# Minibinder mutations against a Cellvibrionales Nudix hydrolase domain

The starting design is an 88-residue helical minibinder lying across helices and strands of a Nudix hydrolase domain-containing protein from Cellvibrionales.

Target: MKNLSTKHYKTARCILYAEDKFLLAIHHHAKAKSKGKWGLPGGRTESGEHLEDTVRRELTEELKIHVGDLHKIGDYPHNDRWHRIYGAECHGQIQSFDRKELQEIAWYSLDQVFGLHESHQLHAGWEYAAMCEFERILNPVELI

Starting design: DIEFNLRMLKGMGYDITEEEIRIIIKFLVENGITKPSHDAEYLESPKFKKIVKKLLKKLGRSEKDLSQIQFLIPQLRLSAEEYAEVLQ

This is the structural model for those sequences.
Amino acid sequence: MKNLSTKHYKTARCILYAEDKFLLAIHHHAKAKSKGKWGLPGGRTESGEHLEDTVRRELTEELKIHVGDLHKIGDYPHNDRWHRIYGAECHGQIQSFDRKELQEIAWYSLDQVFGLHESHQLHAGWEYAAMCEFERILNPVELI
Amino acid sequence: DIEFNLRMLKGMGYDITEEEIRIIIKFLVENGITKPSHDAEYLESPKFKKIVKKLLKKLGRSEKDLSQIQFLIPQLRLSAEEYAEVLQ
């Protein structure tokens, strides 16, 4: 990865969790090496927008949903951009999605996400690790 | 457990060996880094880059690998099991 500076635009994405499964999506506009791969819903921040508001706007636009509390997971680099990752519980079924932005969505168990991880089917490559971090935040275990 | 970290990192596309992972985890423990921050401000900081440059020397890697190692570190699982395995 290249040296990422504070001048780079940030993106914000969300791990949606429901009934022991995580939502992944395939975005239409992924770059060639990430084309057709499963990633997290979200997108670039707009001027003056707080990162949580970016996530909420993108979830509305892409998945037509609203979520309650957002849990900050961290910043993850991909394609010379920092991605701020949040996690949220999804309290209902996703009835539809914006087919202009997303090619597909699917719910995966964590084990299935790891399978996608090992077969290099994840868009950024860190989605599984971010999901593990989300679980750690929700079920904290003291470190030595 | 080190094997799990290896599978995780290789799935992300990192070029890393099991022995290198052991060296990294031991180095982090010895320097009191038990839960690396996932914040971009920290990961880009001169303080963290200085730590990673010392680690590159221990790994026998050039500074061209700085970014790879820099962003790999917060991805590692640092649990009691990993610590025990590394400290043997």
């Amino acid at each position: 990865m290249k040296n990422l500076s504070t001048k780079h635009y940030k993106t914000a994405r969300c791990i949606l969790y429901a009934e022991d499964k995580f939502l992944l999506a395939i975005h239409h506009h992924a770059k060639a090496k990430s084309k057709g791969k499963w990633g997290l819903p979200g997108g670039r921040t707009e001027s003056g927008e707080h990162l949580e508001d970016t996530v909420r706007r993108e979830l509305t636009e892409e998945l037509k949903i609203h979520v309650g509390d957002l849990h900050k997971i961290g910043d993850y680099p991909h394609n010379d951009r920092w991605h701020r990752i949040y996690g949220a519980e999804c309290h209902g079924q996703i009835q539809s999605f914006d087919r202009k932005e997303l090619q597909e969505i699917a719910w995966y168990s964590l084990d299935q996400v790891f399978g996608l991880h090992e077969s290099h089917q994840l868009h950024a490559g860190w989605e599984y690790a971010a999901m593990c971090e989300f679980e750690r935040i929700l079920n904290p275990v003291e470190l030595i | 457990d080190i094997e799990f970290n290896l599978r995780m990192l290789k799935g992300m596309g990192y070029d890393i060996t099991e022995e290198e992972i052991r060296i990294i985890i031991k180095f982090l423990v010895e320097n009191g880094i038990t839960k690396p921050s996932h914040d971009a401000e920290y990961l880009e900081s001169p303080k963290f880059k200085k730590i990673v440059k010392k680690l590159l020397k221990k790994l026998g890697r050039s500074e061209k690998d700085l970014s790879q190692i820099q962003f790999l570190i917060p991805q590692l699982r640092l649990s009691a099991e990993e610590y025990a395995e590394v400290l043997q």

Binder helix 1 rests on target Phe114, His117 and Tyr128. The binder loop at His38 pairs with the backbone of target Asp75, helix 3 covers target Trp82, and helix 5 reaches target Tyr76 and Pro77.

All structures and outcomes here are model predictions, and none comes from an experiment. Each mutation changes the binder, and each mutant is built from and compared with the reference, the best design so far.

## 1. K10L and F71I

Binder Lys10 grazes target His120, while Phe71 packs against target Pro77 and Trp82. Predicted binding is essentially unchanged, and the reference stays. Leu10 remains peripheral, and Ile71 keeps target Pro77 while trading Trp82 for Leu4, so one hydrophobic contact may offset another.

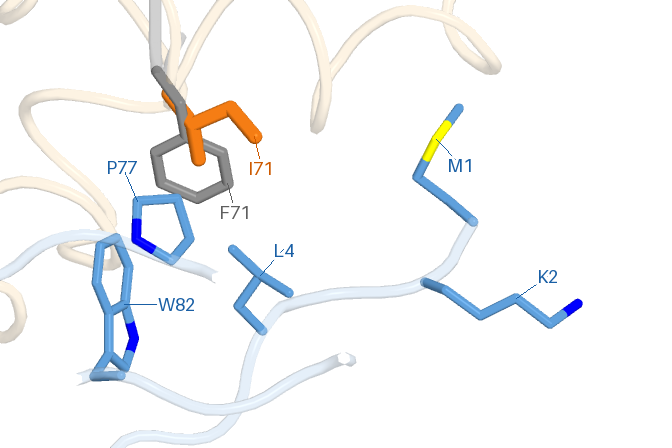
F71I near target Leu4, Pro77 and Trp82, with the old side chain gray, the new one orange and target residues blue. Each close-up shows one of several predicted models, with close polar atoms joined by dashes; the discussion ignores those that don't recur across predictions.

## 2. G11Q and H38N

Binder Gly11 hydrogen-bonds through its backbone to target His120; His38 contacts target Gly74, Asp75 and Tyr76. The pair is computed to be strongly unfavorable and is dropped. Asn38 keeps the backbone pairing but leaves target Tyr76. Gln11 presses on target His117 and His120, perhaps displacing helix 1, which loses contacts at binder Arg7 and Met8.

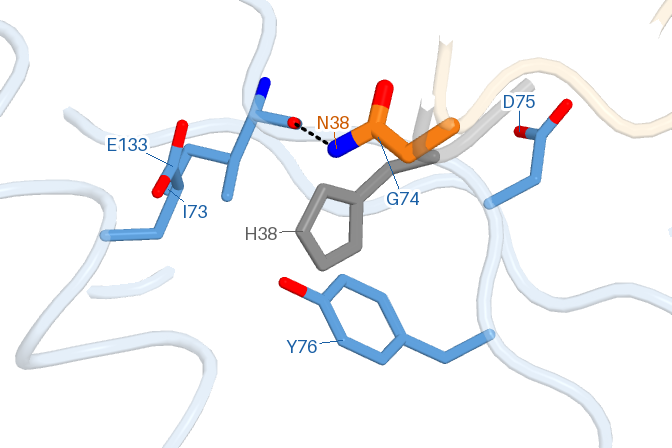
H38N beside target Ile73 through Tyr76.

## 3. K10E, A40L and Q75W

Binder Lys10 skims target His120, Ala40 sits against target Asp75 and Trp82, and Gln75 touches target Tyr76. A large predicted loss follows. Leu40 adds target Thr6 and Trp75 adds target Trp126 and Ala129, but binder Glu44 comes off target Trp82. The extra bulk may disturb the fit, though no mutation is isolated.

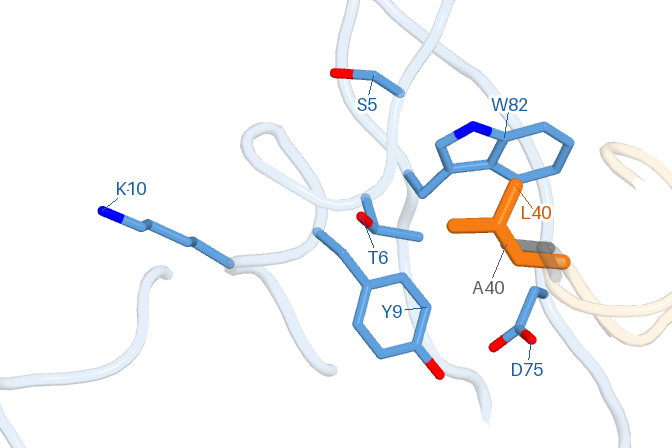
A40L with target Thr6, Asp75 and Trp82.

## 4. L78H

Binder Leu78, in helix 5, makes only glancing contact with target Leu143. The mutation is predicted to improve binding and enters the reference. His78 packs against target Arg136, although binder Gly11 loses its hydrogen bond to target His120. A polar ring plausibly suits this charged neighbor better than leucine does.

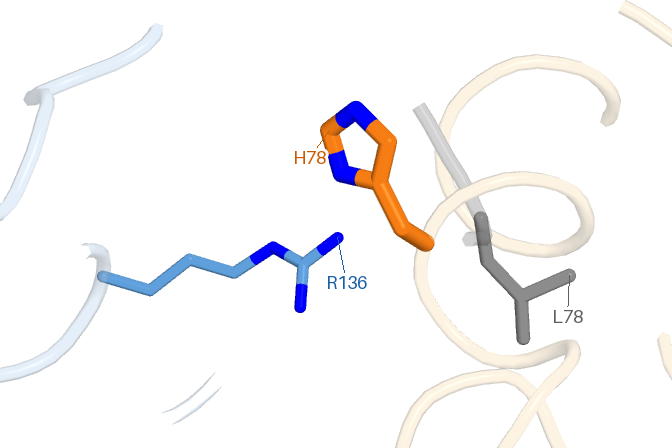
L78H next to target Arg136.

## 5. F4S and M8W

Binder Phe4 lies on target Phe114 and Tyr128, and the Met8 backbone bonds to target His117. This mutant is predicted to impair binding severely. Trp8 packs against target His117, Tyr128 and Ala129, but Ser4 has no lasting contact. Losing the aromatic packing is a likely cause, though the larger residue 8 may contribute.

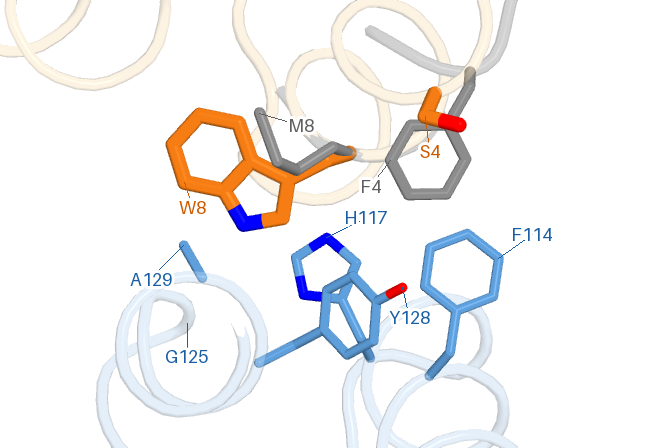
F4S and M8W facing target Phe114, His117, Tyr128 and Ala129.

## 6. I69F and E85W

Neither Ile69 nor Glu85, both in binder helix 5, holds a steady target contact. The result is a predicted gain, and both mutations carry forward. The new residues make no steady contact either, so any effect is probably indirect. Binder Phe71 moves from target Trp82 to Tyr76 and Trp126, and binder His38 shifts a hydrogen bond from target Tyr76 to the Asp75 backbone.

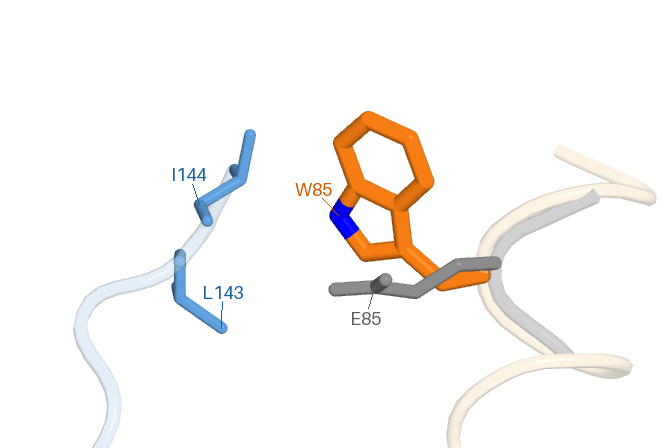
E85W near target Leu143 and Ile144.

## 7. M8L, H38L and F48H

Binder Met8 bonds through its backbone to target His117, His38 engages target Asp75 and Tyr76, and Phe48 has no stable target partner. The combination is computed to be favorable and becomes the reference. Leu8 adds packing on target Tyr128, Leu38 keeps the backbone pairing and meets target Glu133, and His48 stays off the interface. Binder Arg7 gains a backbone hydrogen bond to target His117. Better seating of helix 1 may help, but the credit cannot be divided.

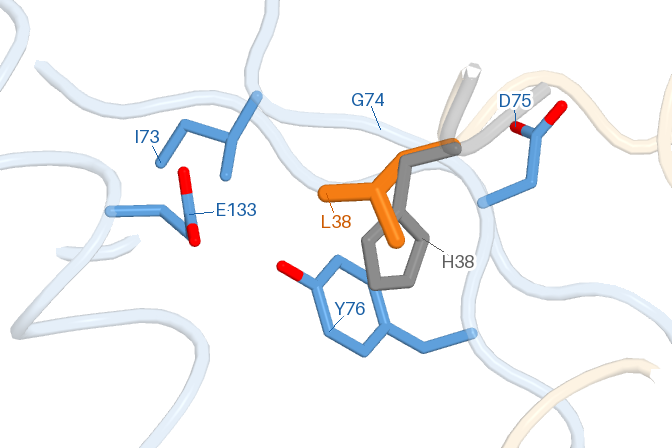
H38L with target Asp75, Tyr76 and Glu133.

## 8. E44K

Binder Glu44 packs on target Leu4 and Trp82, hydrogen-bonding to the backbone of the first and to the second. Reversing its charge is predicted to impair binding, so glutamate stays. Lys44 retains only the packing on target Trp82, probably because its amine cannot accept hydrogen bonds as a carboxylate does.

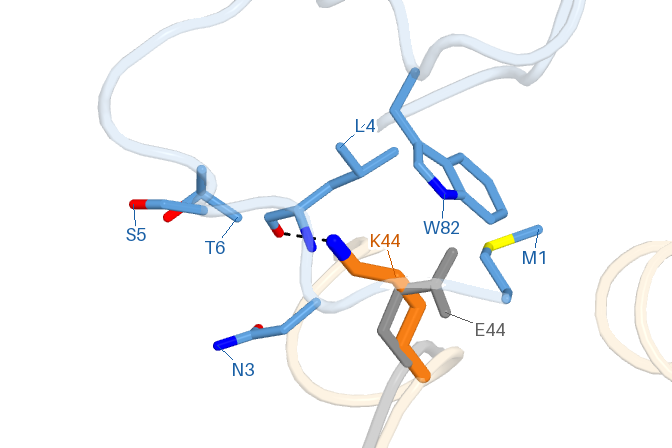
E44K between target Leu4 and Trp82.

## 9. G11L, M12F and K64I

Binder Gly11 brushes target His117, His120 and Gly125, Met12 rests on target Trp126, and Lys64 has no steady contact. The predicted loss is large. The mutant cannot be placed reliably on the target, so its contacts are unknown. Crowding at helix 1 is plausible, since glutamine at position 11 also accompanied a large predicted loss.

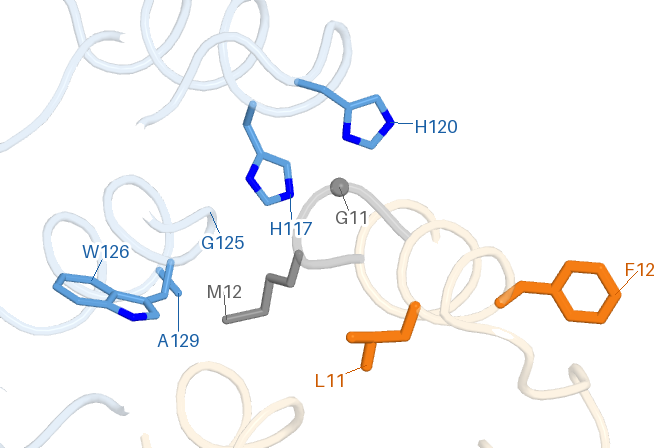
G11L and M12F overlaid on the reference pose, near target His117, His120, Gly125 and Trp126.

## 10. A40V

Binder Ala40 packs against target Asp75 and Trp82, with a backbone hydrogen bond to Asp75. Valine is computed to be about neutral and is not adopted. It preserves these contacts, although binder Glu44 stops packing on target Leu4. The site apparently tolerates a small increase in size.

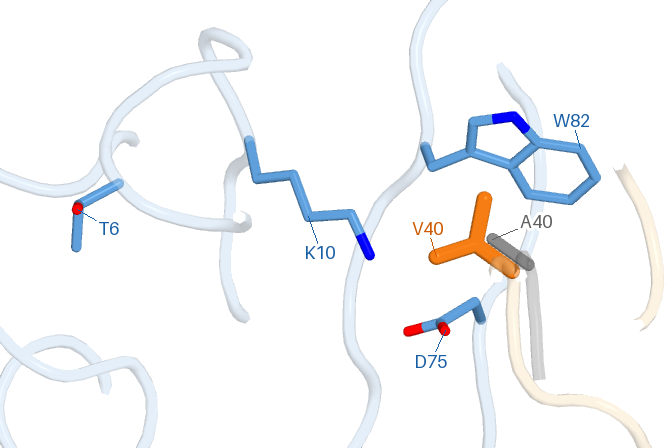
A40V against target Asp75 and Trp82.

## 11. R7W and E44W

Binder Arg7 contacts target Phe114 and His117 and forms a salt bridge with Glu118; Glu44 bonds to target Leu4 and Trp82. Together the tryptophans are computed to be highly unfavorable. Trp7 keeps only target Phe114, and Trp44 packs without the hydrogen bonds. Binder His78 also loses target Glu133. Aromatic bulk seems a poor substitute for these polar partnerships.

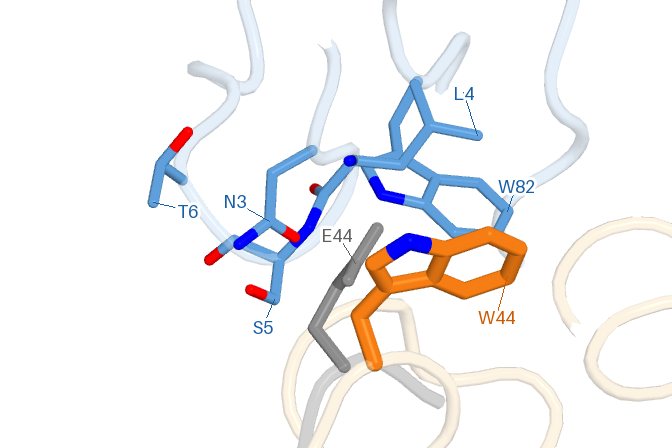
E44W beside target Leu4 and Trp82.

## 12. S62G

Ser62 sits in a binder loop, clear of the target. Predicted binding hardly moves, and the reference keeps serine. Gly62 is likewise out of contact, consistent with a position that contributes little.

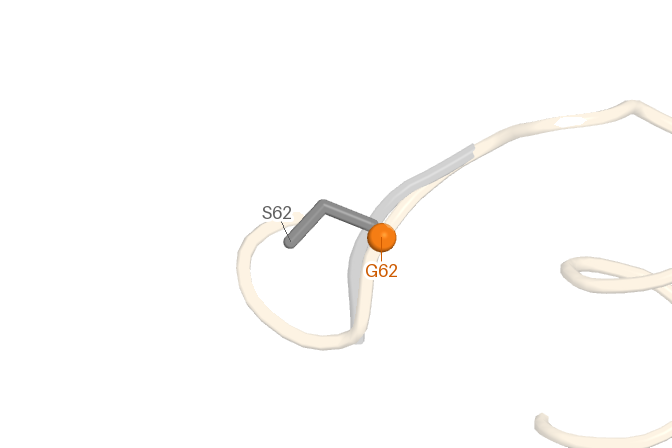
S62G, with no target residue close enough to show.

## 13. D39N, E63R and E82G

Binder Asp39 forms a salt bridge with target Lys72 while lying near the like-charged Asp75; binder Glu63 and Glu82 lack steady contacts. Binding is predicted to be greatly impaired, and no dependable pose emerges. Asparagine cannot form the salt bridge and glycine may loosen helix 5, but the cause is unresolved.

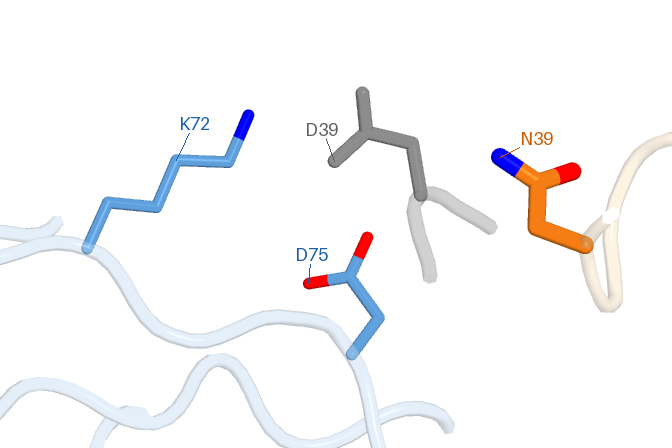
D39N superimposed on the reference pose, with target Lys72 and Asp75.

## 14. A40M and D65W

Binder Ala40 lies against target Asp75 and Trp82, whereas Asp65 has no regular target partner. The mutant brings a large predicted loss. Met40 keeps alanine's contacts and Trp65 adds none, while binder Arg7, Glu44 and His78 each lose interactions. As with leucine, a long side chain at position 40 may shift the binder, though Trp65 could also be responsible.

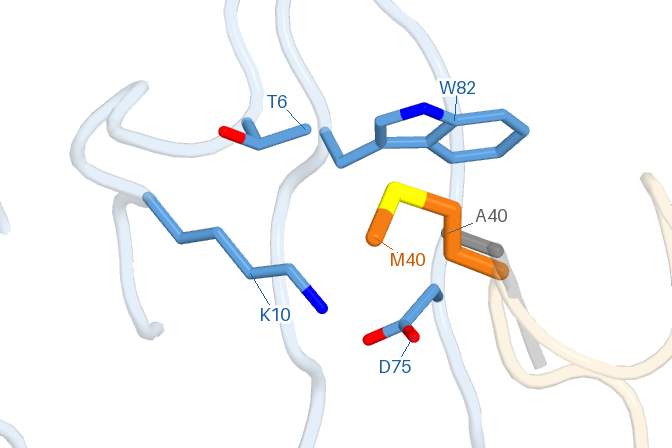
A40M near target Thr6, Asp75 and Trp82.

## 15. L8Y, E41N and E63K

Binder Leu8 contacts target His117 and Tyr128, Glu41 just reaches target Thr6, and Glu63 is off the interface. These mutations are computed to be strongly unfavorable. Tyr8 adds target Ala129, while Asn41 and Lys63 hold no contact. Binder Arg7 loses its bond to target His117, and Asp39 its salt bridge to target Lys72. Like tryptophan, tyrosine may be too large at position 8, but neither is tested alone.

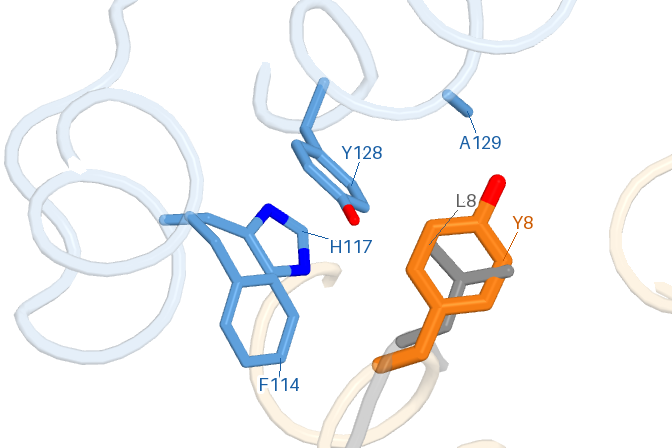
L8Y among target Phe114, His117, Tyr128 and Ala129.

## 16. I51L, L66F and H78L

Binder Ile51 and Leu66 have no steady target contacts, while His78 now packs against and hydrogen-bonds to target Glu133 and Arg136. The outcome is a predicted loss. Phe66 reaches target Met1, but Leu51 and Leu78 hold no contact, and binder Arg77 loses its salt bridge to target Glu133. Removing histidine is the likeliest cause, given the predicted gain from L78H alone.

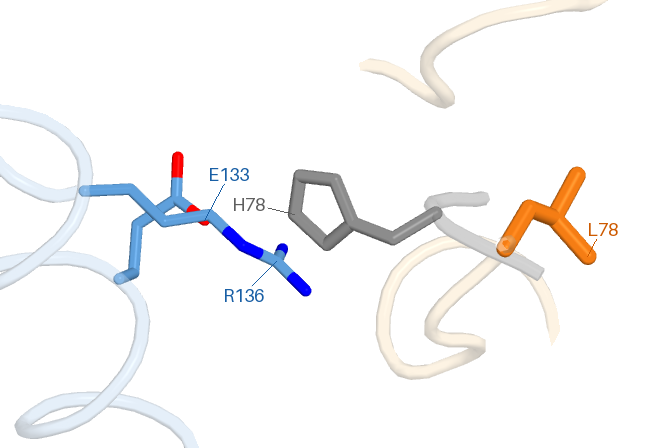
H78L facing target Glu133 and Arg136.

## The final design

Mutant 7 is the best overall, carrying M8L, H38L, F48H, I69F, L78H and E85W. It is predicted to bind far better than the starting design, with a confidently modelled interface.

Final sequence: DIEFNLRLLKGMGYDITEEEIRIIIKFLVENGITKPSLDAEYLESPKHKKIVKKLLKKLGRSEKDLSQFQFLIPQLRHSAEEYAWVLQ

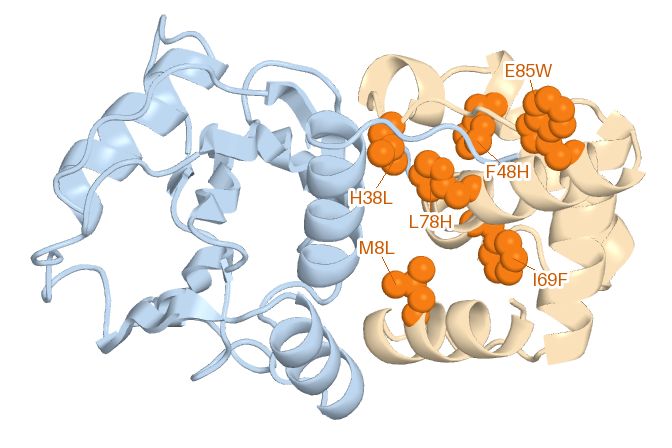
The final complex, with the target pale blue, the binder pale orange and side chains changed from the start as orange spheres.

## What the target favors

On binder helix 1, the predictions favor aromatic Phe4 against target Phe114 and Tyr128, positive Arg7 opposite target Glu118, medium-sized hydrophobic residues at 8 and 12, and glycine at 11.

In the middle, they favor backbone hydrogen bonds from binder positions 38 and 40 to target Asp75, with acidic Asp39 near target Lys72. Target Trp82 is best served by a small residue at binder position 40, hydrophobic Leu43 and the hydrogen-bond acceptor Glu44.

On helix 5, they favor a hydrophobic residue at 71 against target Pro77, with Arg77 and polar His78 facing the charged patch of target Glu133 and Arg136.

The predictions argue against lysine at binder position 44 and leucine at 78. They also discourage bulk at 8, 11 and 40 and the removal of Phe4, Arg7 or Asp39, though that evidence comes only from combined mutations.